Editing a nanobody against a BrnT family toxin

The target is a bacterial BrnT family toxin: MKYTWDTEKNAANLKRHKIAFEDAKRIFENPTVEKIDNRFDYGEVRVYAIGLVNGLEITVIYTDRANNERRIISAWRSEPHERRTYWKNLED

The starting binder is a 116-residue nanobody: QLQLVESGGGLVQAGGSMRLSCAASGTISNYEIGWHRQAPGKQRELVAKIVGSYVLEDDSVKGRFTISRDNTKNTVYLQMNSLKVEDTAVYYCAAVNITEFSPKYWGQGTQVTVSS

A model of the two together, with the target as the first chain:
């Protein structure tokens, strides 16, 4: 899996959410819970994923592209309800 | 929980065709369904996926493989044409929910072996 992102979006995400996409991609090294992001028509399929980096729940928006490319769109420290969702669904 | 069962794998000569099926234990219209493959000693890689009318196919299989689905049978297909020896792998189907968070569901896999 090759991870990509927009450099300016990564910088903005780090400033706003304190998460660099280089760290965010690491949630996929462990089990994730996921859902399609259907809030808008983005012209691509975007996915919400909740997973762990160093024991912390992180939420990532990504889109997959051809050639095993996963593009990271945004990432943030999971909100309390997202954290509960992660642990509830992981155990099922 | 969605259960996925792959079938249709086996031995085929290079240049041949094969159709894989991924049968789901429930309604698939609420899922993105994808095919992945893992060759010996390699990482699992996306082959193709479908959600609604959107289809994504890896460039290595574009023009040779076609993903489709039958919602009445809760089944997703991978039609594989012009098979090459490098297509030899275990093929897995996977599902991501559209409406609620869930684990990514995986099938057990079906072996495809392409002989020269």
């Amino acid at each position: 899996m090759k991870y990509t992102w927009d450099t300016e979006k990564n910088a903005a995400n780090l400033k706003r959410h304190k998460i660099a996409f280089e760290d965010a991609k690491r949630i996929f090294e462990n089990p994730t819970v996921e859902k399609i992001d259907n809030r808008f028509d983005y012209g691509e399929v975007r996915v919400y994923a909740i997973g762990l980096v160093n024991g912390l729940e992180i939420t990532v928006i990504y889109t997959d592209r051809a050639n095993n490319e996963r593009r990271i769109i945004s990432a943030w420290r999971s909100e309390p309800h997202e954290r509960r969702t992660y642990w509830k669904n992981l155990e099922d | 929980q969605l259960q996925l069962v792959e079938s249709g794998g086996g031995l085929v000569q290079a240049g041949g065709s094969m159709r894989l099926s991924c049968a789901a234990s429930g309604t698939i219209s609420n899922y993105e369904i994808g095919w992945h493959r893992q060759a010996p000693g390699k990482q699992r890689e996306l082959v193709a996926k479908i959600v609604g009318s959107y289809v994504l196919e890896d460039d290595s299989v574009k023009g040779r493989f076609t993903i489709s689905r039958d919602n009445t049978k809760n089944t997703v297909y991978l039609q594989m044409n012009s098979l090459k020896v490098e297509d030899t792998a275990v093929y897995y189907c996977a599902a991501v929910n559209i409406t609620e968070f869930s684990p990514k569901y995986w099938g057990q896999g079906t072996q495809v072996t392409v002989s020269s």

The site spans target strand residues V33 to I36, nearby V45, Y48 and I50, helical T85 and N89, and the stretch from D64 to N68. The nanobody's CDR3 loop pairs backbone to backbone with target E34 and I36, while CDR2 and adjacent framework residues cover target V45 and D64 to N68.

All structures and outcomes here are computed rather than measured, so every judgment about binding rests on a predicted interface. Numbering is sequential along each chain, with no antibody scheme. Target residues are marked as such, and all others belong to the binder. Each step edits the working design, the best so far.

1. Q: What does L56E/N97D/S102Y do to the starting design? A: It is expected to hurt badly. Originally, L56 in CDR2 rests against target D64, R65 and A66, while N97 and S102 in CDR3 form backbone hydrogen bonds with target I36 and E34. The variant cannot be placed reliably. Adding acids near an already acidic surface may contribute, but the three edits cannot be separated, and all are dropped.

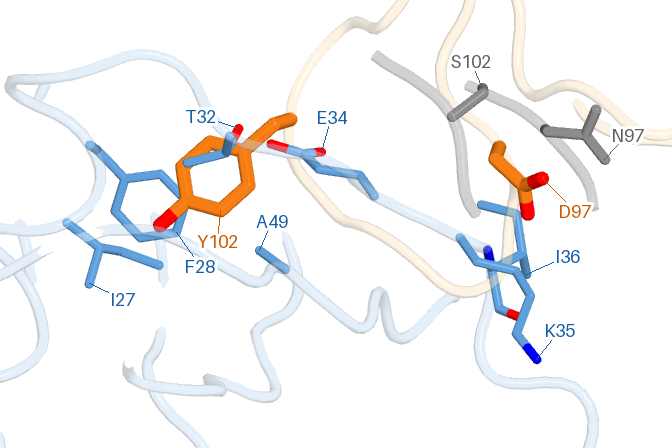
S102Y and N97D are laid onto the earlier design's pose near target E34, K35 and I36, with old side chains gray, new ones orange and target residues blue. Throughout, dashed lines are the polar contacts of just the one model drawn; the description keeps to bonds found in a majority of the models.

2. Q: How does I98T in CDR3 fare? A: The modelled interface holds level. Threonine keeps isoleucine's contact with target I36 and adds a backbone hydrogen bond to target N38. That bond may simply offset the loss of some nonpolar surface. The working design keeps I98.

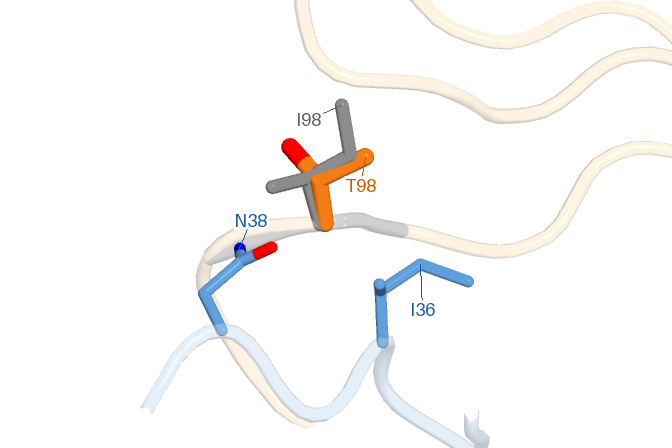
I98T is shown with target I36 and N38.

3. Q: What happens with E32M/Y54L/F101Y, one edit in each CDR? A: The calculation disfavors it. Position 32 keeps target I36 and gains target V45, which position 54 still touches. Y101 retains the phenylalanine's packing and hydrogen-bonds to target E82, and I98 gains a backbone bond with target I36. These added contacts do not explain the decline, and the edits are left behind.

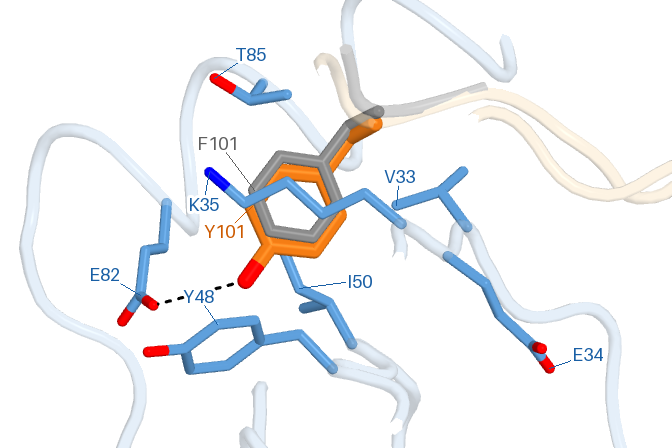
F101Y is shown among target V33, K35, Y48, I50, E82 and T85.

4. Q: What is the effect of S102N in CDR3? A: The modelled interface deteriorates, so serine stays. Both residues make the same backbone hydrogen bond with target E34, leaving the cause unclear. Asparagine may be less comfortable in the extended shape that strand pairing requires.

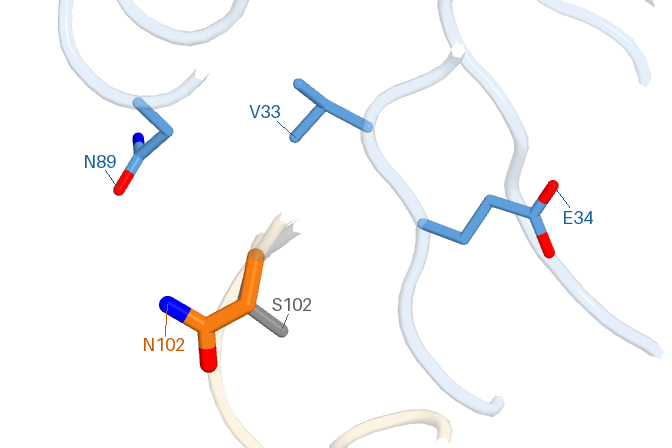
S102N appears beside target V33, E34 and N89.

5. Q: How does Y54F/E57D/V96P compare? A: By the model, it is far less likely to bind, and it is discarded. Beforehand, Y54 touches target V45, E57 grazes target A66, and V96 lies across target E34, K35 and I36. Afterward, there is no dependable pose. Proline could distort CDR3 beside its pairing with the target strand, though the two CDR2 edits may share the blame.

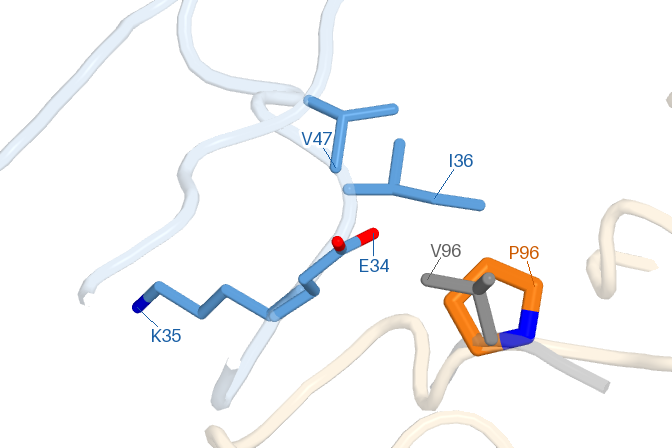
V96P is shown with target E34, K35, I36 and V47.

6. Q: What does P103I in CDR3 do? A: It is expected to help. Proline sits against target N89, whereas isoleucine reaches target L90, and neighboring K104 gains a backbone hydrogen bond with target T32. Both the nonpolar contact and the longer backbone pairing are plausible reasons. P103I enters the working design.

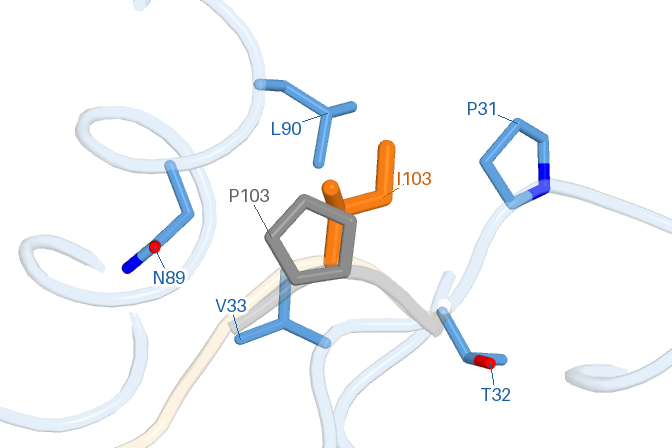
P103I is shown near target T32, V33, N89 and L90.

7. Q: How does S102L fare on this background? A: The modelled interface improves. The backbone bond with target E34 remains, while F101 and I103 gain backbone hydrogen bonds to target N89, and K104 forms a salt bridge with target E34. Because the gains fall on its neighbors, leucine may act by settling this part of CDR3 against the target. It is carried forward with P103I.

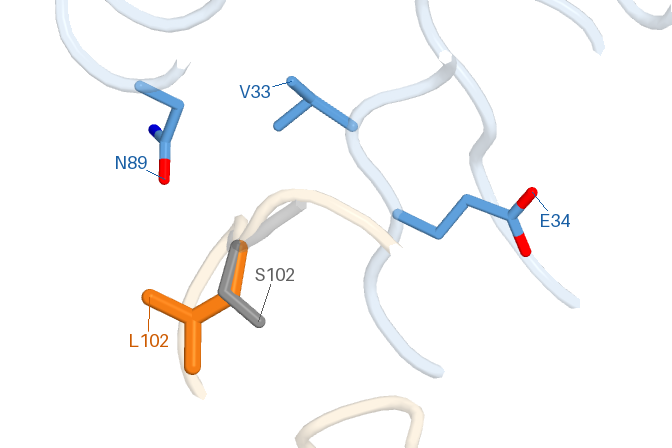
S102L appears with target V33, E34 and N89.

8. Q: What comes of E32M/I98T/E100R? A: Predicted binding is essentially unchanged. In CDR1, M32 adds target V45 to its contact with target I36, and in CDR3, T98 again bonds to target N38. Position 100 only brushes target E34 and K35 with either charge, which may be why the reversal shows no clear effect. None of the three is adopted.

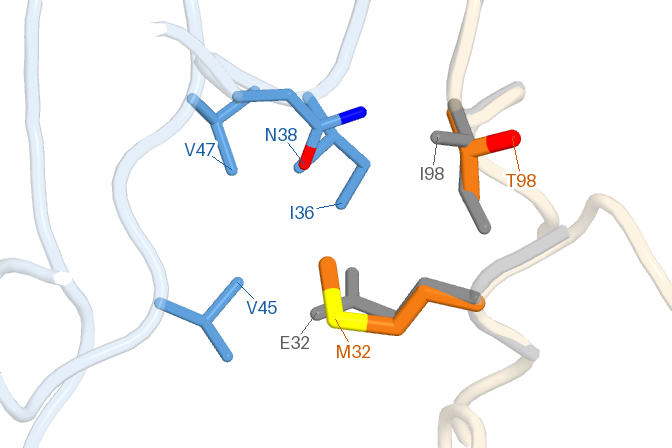
I98T and E32M are shown with target I36, N38, V45 and V47.

9. Q: What about I98T/I103P/K104V, all in CDR3? A: The calculation favors it. T98 adds its backbone bond to target N38. The restored P103 rests against target N89, giving up isoleucine's hydrogen bond there and its contact with target L90. V104 keeps the backbone bond with target T32 and replaces the salt bridge to target E34 with packing. It also removes a positive charge near target R70, which may relieve repulsion, although no edit can be credited alone. The working design is now the start plus I98T/S102L/K104V.

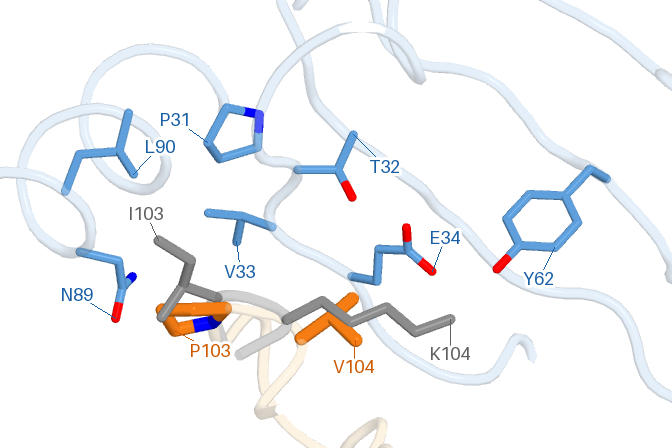
I103P and K104V are shown near target T32, E34, N89 and L90.

10. Q: How does V51I/D58Y/T99I perform? A: The modelled interface deteriorates sharply, and the set is dropped. In CDR2, position 51 shifts from target V45 to target I36, and Y58 trades hydrogen bonds to the backbone of target N67 and N68 for packing against target R65, A66 and N68. Position 99 still skims target K35. D59 gains a backbone bond with target A66, but L46 loses its bond to target N68 and K49 its packing against target D64. The extra bulk may unseat this side of the interface.

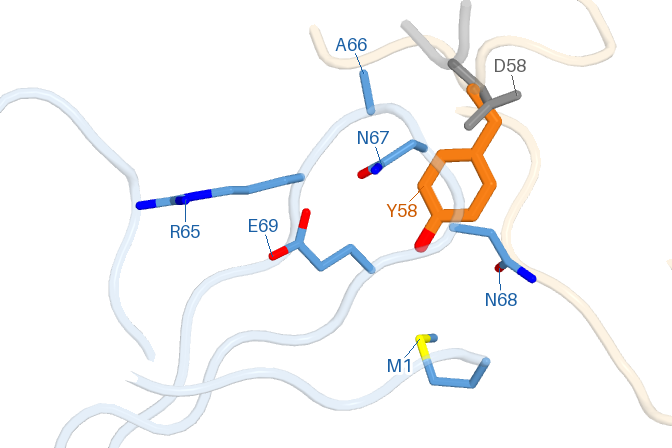
D58Y is shown beside target R65, A66, N67 and N68.

11. Q: What does N97D do alone? A: It is strongly disfavored by the calculation. This CDR3 position keeps its backbone bond with target I36, so the contacts offer no explanation. An electrostatic cost from the new charge is one possibility. N97 stays.

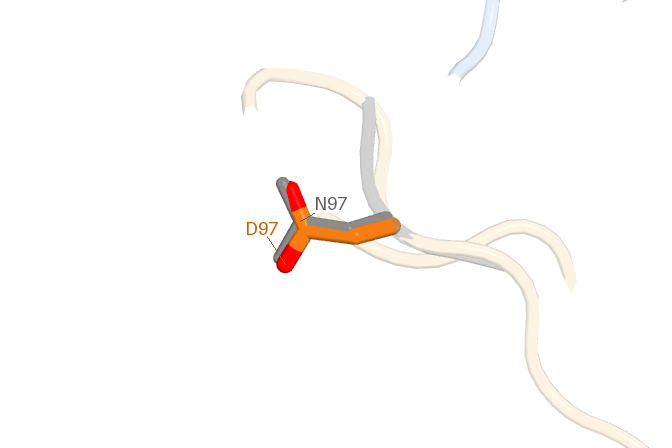
N97D is shown with no target residue close enough to be drawn.

12. Q: What is the effect of V96E in CDR3? A: By the model, binding becomes much less likely. Valine lies against target E34, K35 and I36, while the glutamate variant finds no reliable placement. Burying a charge there, beside the acidic target E34, is probably costly. Valine is retained.

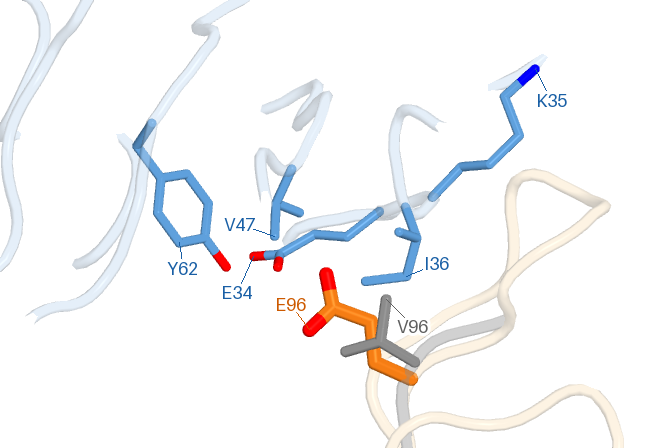
V96E appears among target E34, K35, I36, V47 and Y62.

13. Q: How does F101I in CDR3 fare? A: The calculation finds little difference. Isoleucine keeps target V33, K35, Y48 and T85 and the backbone bond to target N89, but loses target E34 and I50. Meanwhile, P103 picks up target V33. This patch seems to accept a hydrophobic side chain without a ring, though the working design keeps F101.

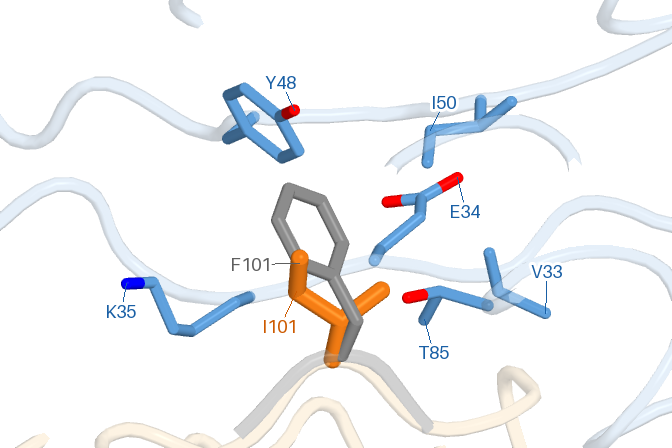
F101I is shown among target V33, K35, Y48, I50 and T85.

14. Q: What happens with L56I/N97R/L102G? A: It is expected to hurt a great deal. I56 keeps target R65 but loses target D64, while positions 97 and 102 retain their backbone bonds. Y54 gains contacts with target D41 and G43, but D58 loses its bonds to target N67 and N68, and T98 its bond to target N38. Such scattered changes suggest that the whole binder shifts. The edits are set aside.

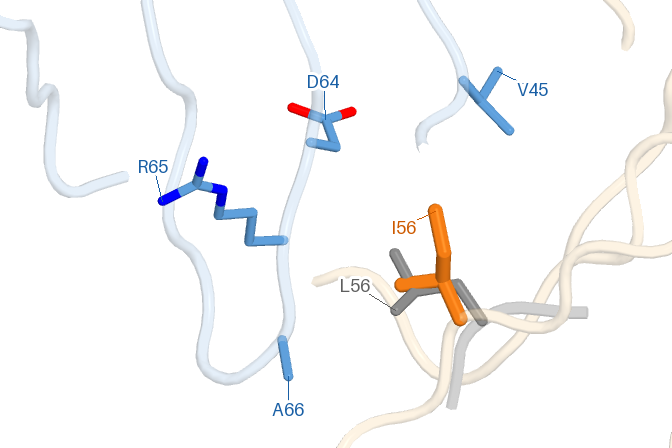
L56I is shown with target V45, D64, R65 and A66.

15. Q: What does L102G do by itself? A: The modelled interface deteriorates, though less than with the triple edit. The backbone bond with target E34 survives, but F101 loses its bond to target N89, which arrived with S102L. This fits the idea that leucine steadies CDR3 and flexible glycine loosens it. L102 remains.

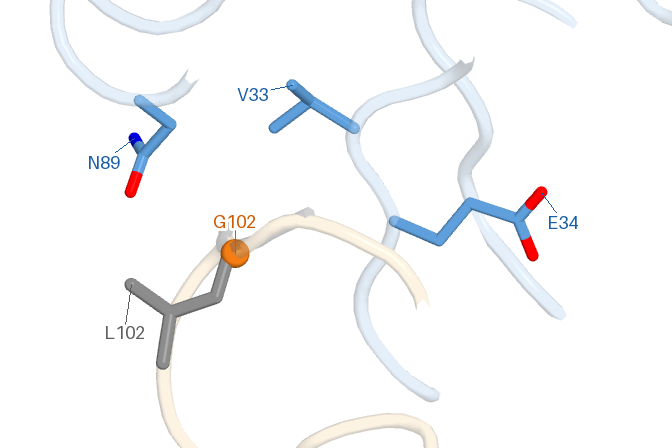
L102G appears beside target V33, E34 and N89.

16. Q: How does T99Y in CDR3 compare? A: The calculation disfavors it heavily, so threonine stays. T99 makes only glancing contact with target K35, yet the tyrosine variant has no trustworthy pose. That contact hardly explains so large an effect, but the loop's bound shape may not accommodate a bulky ring.

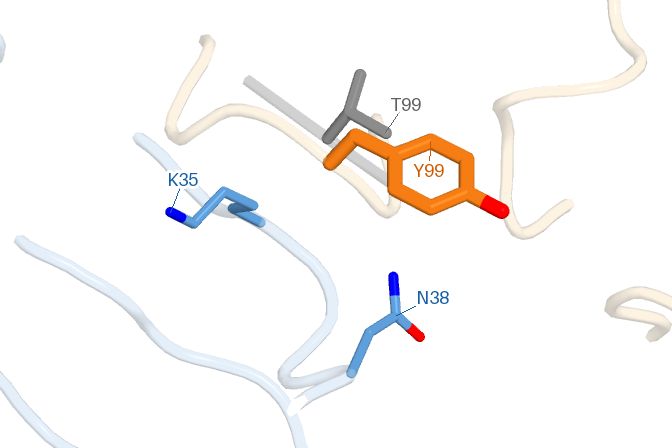
T99Y is laid onto the earlier design's pose near target K35 and N38.

17. Q: What comes of Y54V/T98H/P103F? A: The model makes this variant far less likely to bind. The shorter V54 loses tyrosine's contact with target V45, H98 keeps threonine's contacts, and F103 moves from target N89 to target P31 and L90. Lost CDR2 packing or extra bulk in CDR3 could be responsible. None is kept.

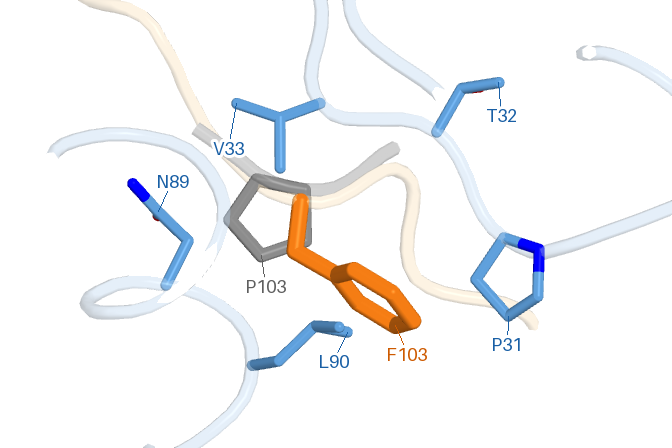
P103F is shown near target P31, N89 and L90.

18. Q: What is the effect of L56A in CDR2? A: The modelled interface deteriorates severely. Leucine rests against target D64 and R65, whereas alanine makes no consistent contact. K49 loses its packing and salt bridge with target D64, and L46 its bond to target N68. A new bond from Q43 to the backbone of target M1 does not compensate. Leucine appears to brace the surrounding polar contacts, and it stays.

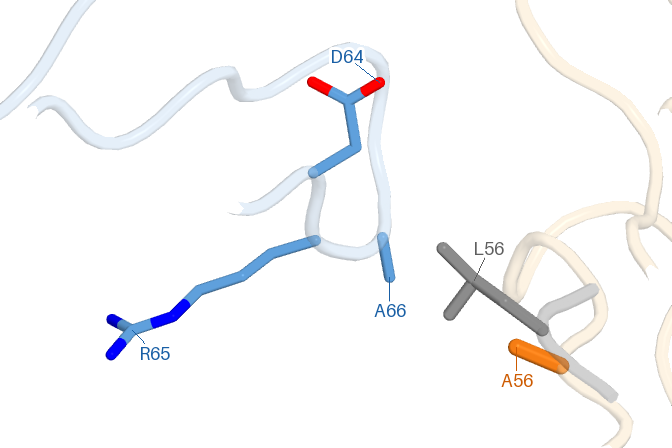
L56A is shown with target D64, R65 and A66.

19. Q: How does D58Y fare alone? A: It is expected to hurt, and is not adopted. Tyrosine again lies against target R65, A66 and N68 in place of aspartate's hydrogen bonds, and V96 loses contact with target I36. The exposed backbone of this target loop seems better served by a small hydrogen-bond acceptor. The decline is smaller than in step 10, suggesting that V51I, T99I or both add to the damage there.

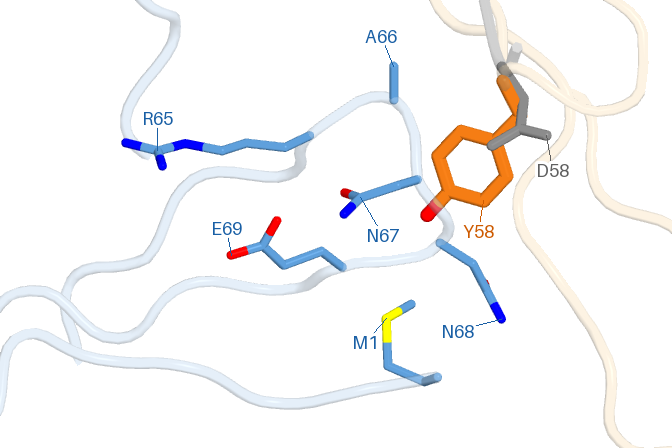
D58Y appears beside target R65, A66, N67 and N68.

The best design overall comes from step 9. It carries I98T/S102L/K104V, has a confidently predicted interface, and is far more likely to bind than the start, by the model.

Its sequence is: QLQLVESGGGLVQAGGSMRLSCAASGTISNYEIGWHRQAPGKQRELVAKIVGSYVLEDDSVKGRFTISRDNTKNTVYLQMNSLKVEDTAVYYCAAVNTTEFLPVYWGQGTQVTVSS

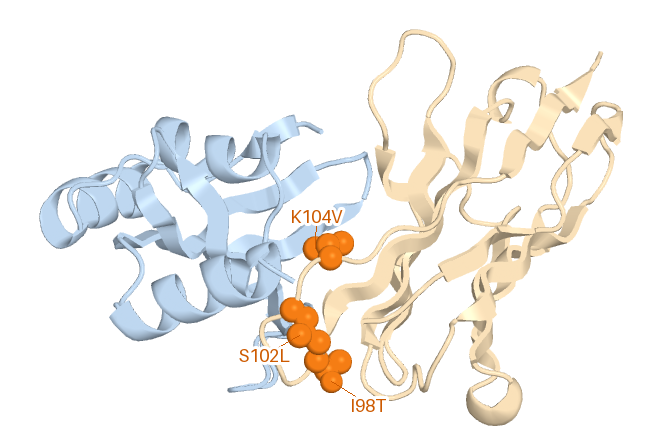
The whole final complex is shown with the target pale blue, the binder pale orange and side chains that differ from the start as orange spheres.

For this target, the predictions favor a CDR3 that runs along the target strand, with the backbones of N97, L102 and V104 bonded to target I36, E34 and T32. Side chains matter even where the backbone makes the bond: leucine is preferred at 102 over serine, asparagine or glycine, and asparagine at 97 over aspartate. Packing comes from a compact nonpolar residue at 96 and a sizable hydrophobic one at 101, where phenylalanine and isoleucine do about equally well. T98, P103 and an uncharged V104 are favored as a set, although I98T alone is neutral.

On the CDR2 side, the predictions favor leucine at 56 beside the salt bridge from K49 to target D64, and aspartate at 58 to meet the backbone of target N67 and N68. Tyrosine at 54, against target V45, is the safer choice, though its replacements are only tested in combination. The calculations argue against acids at 96 or 97, shrinking 56 to alanine, and tyrosine at 58 or 99.